# A minibinder at the tRNA-binding domain of a phenylalanine–tRNA ligase

We begin with a 90-residue minibinder set against the tRNA-binding domain of the phenylalanine–tRNA ligase beta subunit from Xylella fastidiosa.

Here is the target: GEALDLILVARIVNVVPHPESDLLQICQVDVAQDTLLQIVCGASNVRPGLVVPLALLGAKIGALTIKSTTLRGIESNGMLCSAKELGLDTEASGLMELPEDAPIGTPLA

And here is the starting design: MKLLNPDYSGNFSEVVQQFMERIDEVIEEVKNSNLSEEKKEKMIEVLKEYKEKLEELKEDGSELASEQFAMDILGKVEEKIKEKFKKILQ

Every structure and every verdict on binding here comes from computation, not experiment. I label target residues as such, and all others are the binder's.

The binder lays its second and third helices across a site made mostly of loops. On helix 2, K53 forms a salt bridge with target D22, while E56 and D60 pair with target R72. In the connecting loop, L64 rests on target T69 and L71, and S66 hydrogen-bonds to target E85. Helix 3 places F69 against target C41 and L71, and gathers I73, K76, V77 and K80 around target L23.

Each variant is built from, and compared with, the best design so far, which I call the reference.

## The helices around target D22 and L23

We start with L57->V in helix 2, which is predicted to destabilize the complex. The leucine only grazes target L24 and L71, and the valine variant has no reliable placement. Perhaps the shorter, beta-branched side chain supports the helix less well.

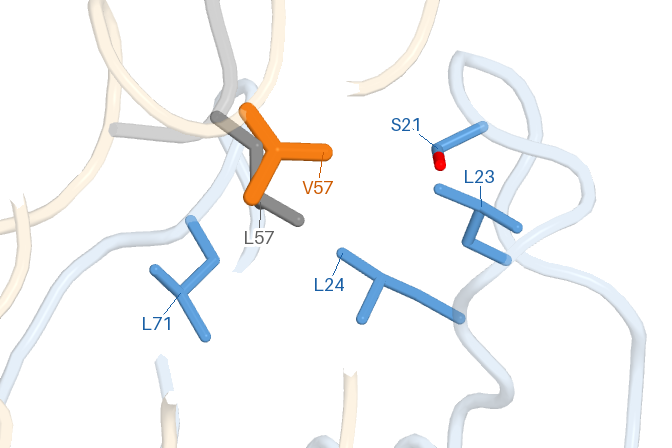
L57->V near target L23, L24 and L71, with the old side chain gray, the new one orange and target residues blue. The close-ups each come from a single predicted structure, whose polar contacts are dashed; a bond that most other predictions lack is treated as absent in the text.

When L54->F and V77->I are applied together, contact with the target should weaken. L54 in helix 2 brushes target L23, and V77 in helix 3 leans on it. The model cannot settle on a bound arrangement for this bulkier pair. Crowding is plausible, but we cannot blame either swap alone.

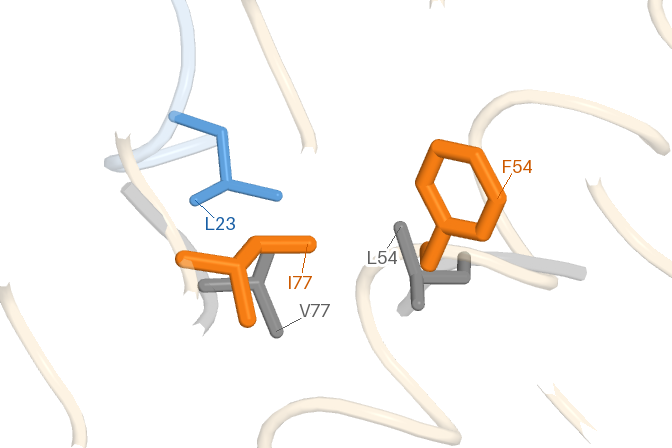
L54->F and V77->I beside target L23.

Next we evaluate K53->H, which is predicted neither to help nor to hurt binding. The salt bridge to target D22 gives way to glancing contact with target D22 and R72. Y50 gains a hydrogen bond to target D22, while D60 loses its salt bridge to target R72. Gains and losses may cancel, and the starting design remains the reference.

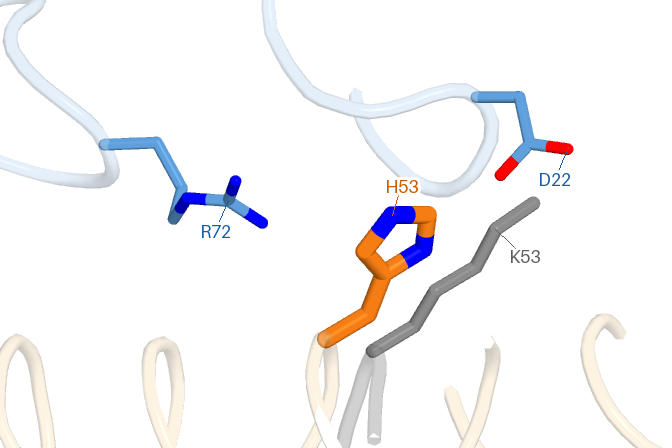
K53->H with target D22 and R72.

The swap V77->A stabilizes the modelled complex and gives us a new reference. Alanine still meets target L23. Elsewhere, Y50 hydrogen-bonds to target D22 and L57 settles against target L24 and R72, though D72 loses its bond to the backbone of target G94. A small, helix-friendly residue may let its neighbors seat better.

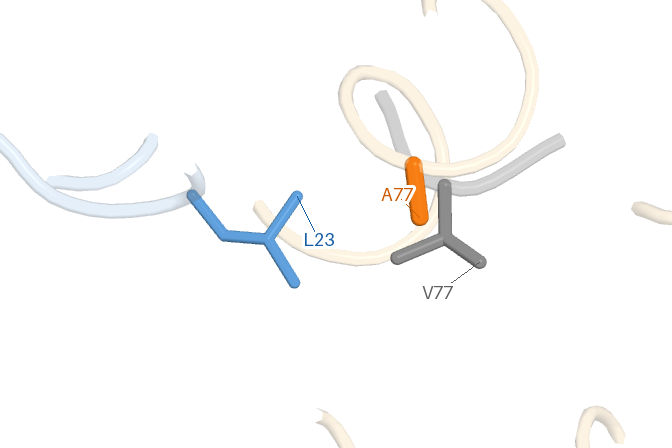
V77->A against target L23.

## Helix 3 and the connecting loop

With D72->F, the predicted hold on the target persists essentially unchanged. The aspartate in helix 3 lies against target A43, and the ring extends that contact to target S93 and G94, but L57 lets go of target L24. The broader footprint brings no net benefit, so D72 stays.

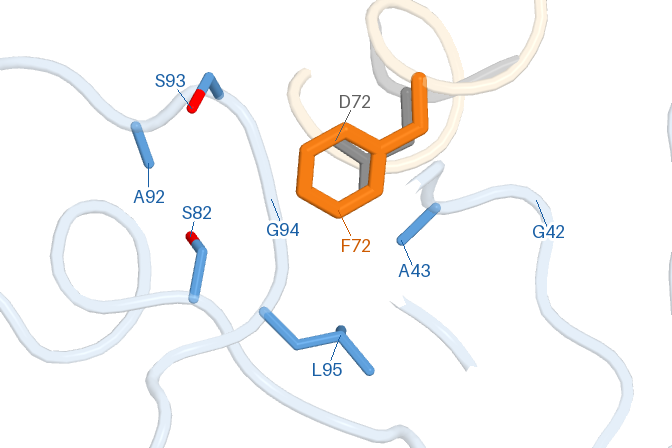
D72->F among target residues including A43, S93 and G94.

For L64->A in the binder's loop, computed binding is neither helped nor hurt. Both side chains touch target T69, which suggests that leucine's extra bulk adds little here. The reference is unchanged.

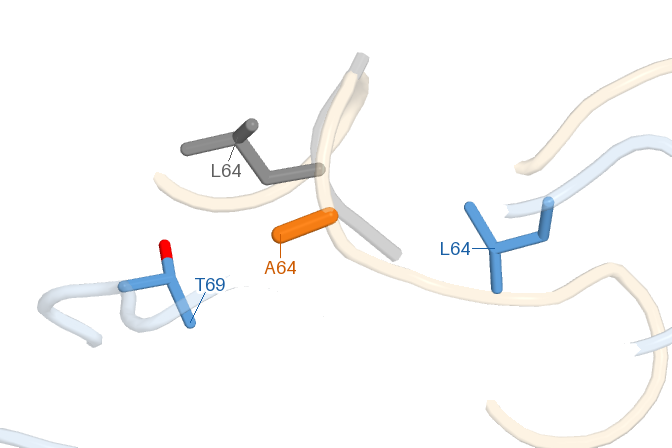
The binder's L64->A near target T69 and the target's own L64.

The pair K76->T and A77->T leaves the modelled complex about as stable, and is not carried forward. K76 lies along target L23 and hydrogen-bonds to target Q25, whereas T76 bonds to the backbone of target G42 and S44. T77 only skims target L23, and E79 gains a bond to target S44. This looks like an even trade of packing for polar contacts.

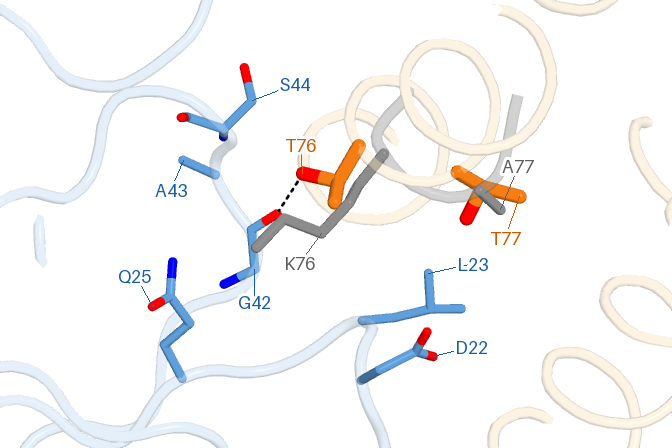
K76->T and A77->T with target L23, Q25, G42 and S44.

When D72->S and K76->E are applied, contact should weaken sharply. In the reference, D72 meets target A43 and K76 engages target L23 and Q25. The variant yields no trustworthy structure to compare. Reversing a charge near the loop bearing target D22 could be costly, but the serine may contribute too.

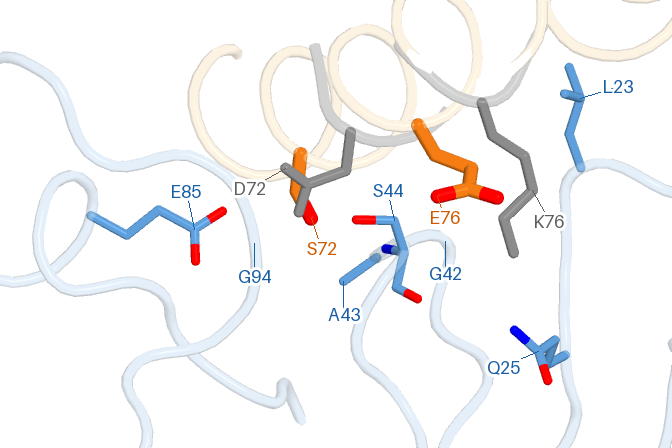
D72->S and K76->E near target L23, Q25, A43 and G94.

## Between target L23 and R72

We evaluate K53->H again, now alongside A77, and it helps predicted binding and joins the reference. The salt bridge to target D22 goes, but this time histidine hydrogen-bonds to target S21 and nestles against target S21 and L23. K76 also reaches target G42. Only position 77 differs from the earlier attempt, so alanine may allow a fit that valine did not. A swap's value can depend on its background.

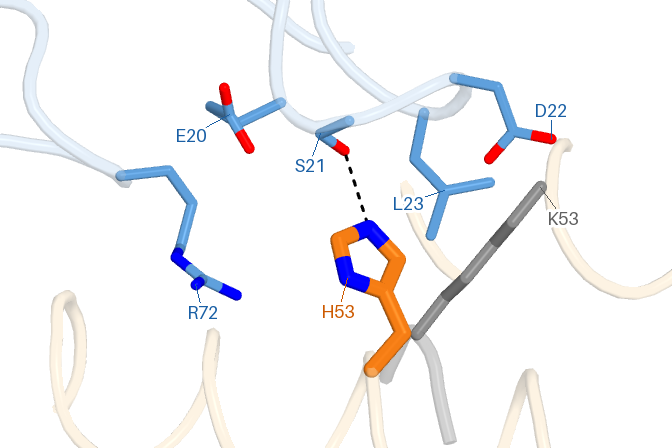
K53->H beside target S21, D22 and L23.

Together, L57->N and D60->L are predicted to destabilize the complex severely. L57 had rested against target R72, while D60 held that arginine by a salt bridge and a bond to its backbone. No dependable placement emerges. Making a nonpolar position polar and removing an acid could each undermine this patch.

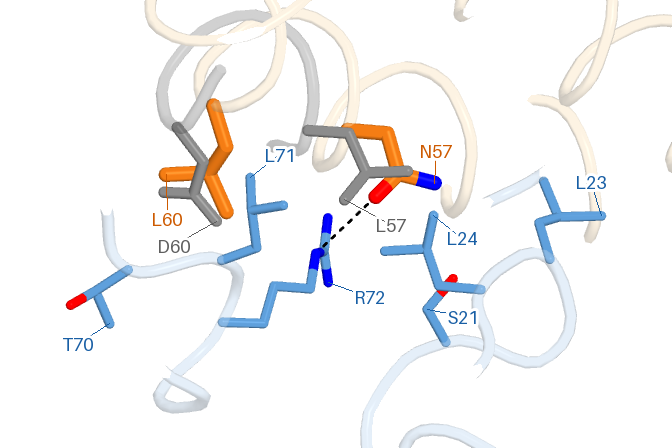
L57->N and D60->L near target L24, L71 and R72.

With I73->F and A77->V, binding should stay about level, so the reference stands. F73 keeps target L23 but trades target L24 for G42, and position 77 still meets target L23. The binder shifts: Y50 reaches target L23 and H53 reaches target R72, while E56, L57 and D60 give up contacts with that arginine. The ring may be accommodated by this rearrangement.

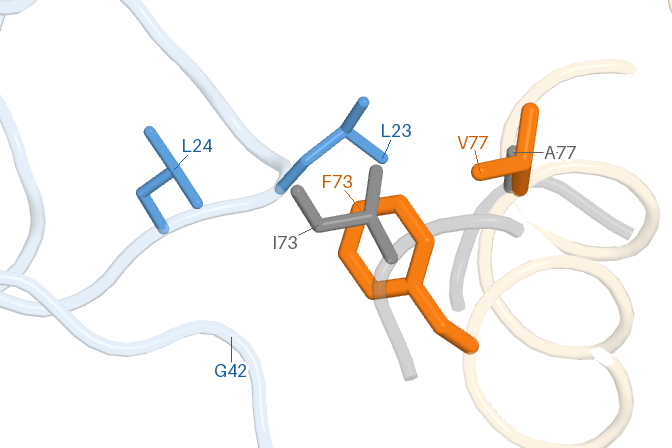
I73->F and A77->V with target L23, L24 and G42.

## The connecting loop and its flanks

Now we evaluate A65->L with Q68->N, which helps computed binding, and both are carried forward. In the loop, A65 scarcely reaches target L64, whereas leucine makes a hydrophobic contact with target L71. On helix 3, N68 keeps glutamine's contact with target E85 and adds a hydrogen bond to target S82. I73 loses its packing against target L23 and L24. Either swap, or both, could supply the gain.

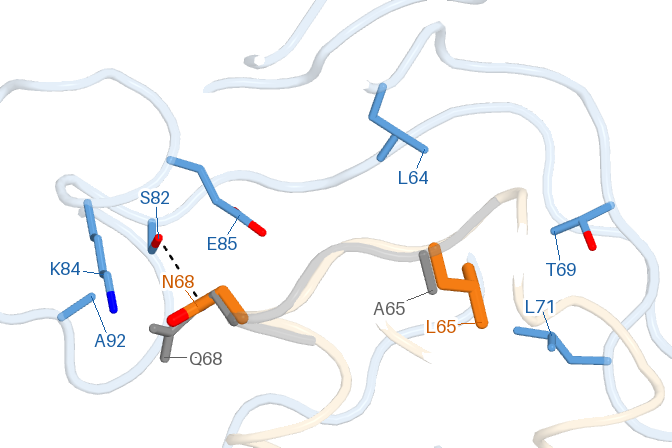
A65->L and Q68->N with target L64, L71, S82 and E85.

The swap D72->I destabilizes the predicted complex and is dropped. Aspartate sits against target A43, but isoleucine makes only faint contact with target G42 and A43, although K76 gains a bond to the backbone of target L23. Since phenylalanine was tolerated earlier, beta-branching seems a likelier problem than lost charge.

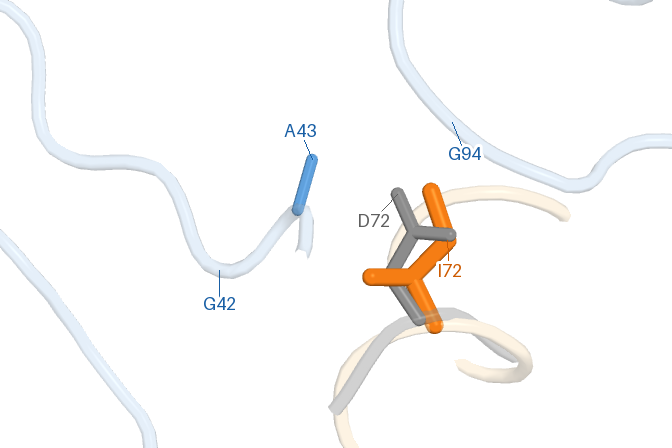
D72->I near target G42, A43 and G94.

When D60->E and L64->E are applied, contact should strengthen, and this variant becomes the reference. By this stage D60 touches target L71 and bonds to the backbone of target R72, but lacks its salt bridge. E60 keeps those contacts, restores the bridge and lies against the arginine. E64 retains leucine's contact with target T69 but not with target K67. Glutamate's longer reach at position 60 is an appealing explanation, though neither swap is tested alone.

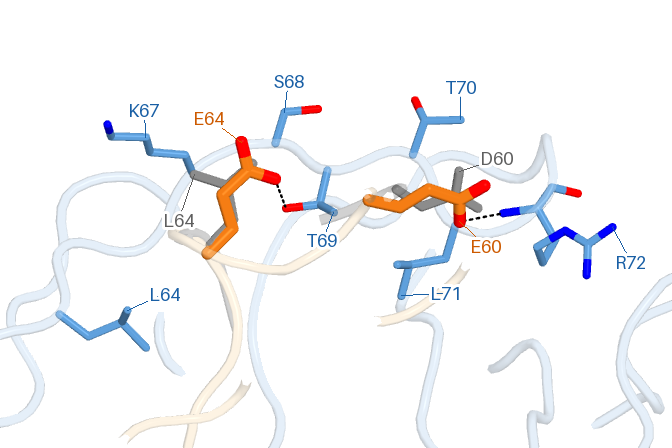
D60->E and L64->E with target K67, T69, L71 and R72.

## The N-terminal loop and the face of helix 3

For N5->D, the calculation finds binding neither helped nor hurt. Neither residue holds a lasting contact with the target from this loop, so the added charge probably has little to act on. N5 stays.

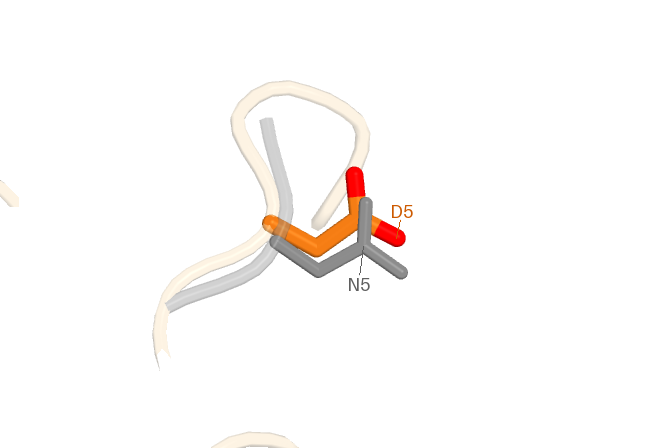
N5->D, with no target residue close enough to show.

The swap F69->Y is expected to destabilize the complex, so F69 stays. Phenylalanine sits against target L24 and C41. Tyrosine keeps both, adds target L71 and hydrogen-bonds to the backbone of target V40. These contacts do not explain the loss, though burying a hydroxyl may cost more than its bond repays.

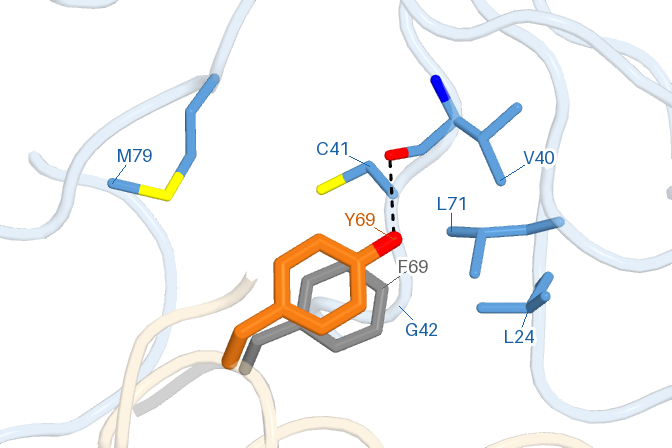
F69->Y among target L24, V40, C41 and L71.

## The whole interface

The best design overall carries K53->H, D60->E, L64->E, A65->L, Q68->N and V77->A. It is predicted to bind far better than the start, and its interface is modelled with confidence.

Here is its sequence: MKLLNPDYSGNFSEVVQQFMERIDEVIEEVKNSNLSEEKKEKMIEVLKEYKEHLEELKEEGSEELSENFAMDILGKAEEKIKEKFKKILQ

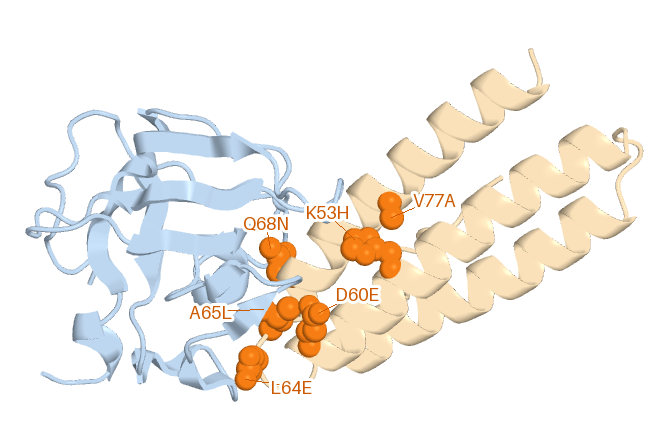
The final complex, with the target pale blue, the binder pale orange and side chains that differ from the start as orange spheres.

So what does this target want? Around target R72, the predictions favor acids at positions 56 and 60, with leucine at 57. Along the target loop from S21 to L23, they favor histidine at 53 combined with a small alanine at 77, supported by Y50, K76 and K80. Against target L24 and C41, they prefer a plain phenylalanine ring at 69.

Near the connecting loop, they favor hydrophobic L65 facing target L71, and polar S66 and N68 facing target E85. The evidence for L65 and N68 comes as a pair, as does that for E60 and E64, and position 64 tolerates quite different side chains.

The predictions disfavor valine at 57, isoleucine at 72, tyrosine at 69, and added bulk at 54 and 77 together. The largest predicted losses come from pairing a polar 57 with a nonpolar 60, and serine at 72 with an acid at 76. Extra contacts alone do not guarantee better predicted binding, so judge each side chain together with its neighbors.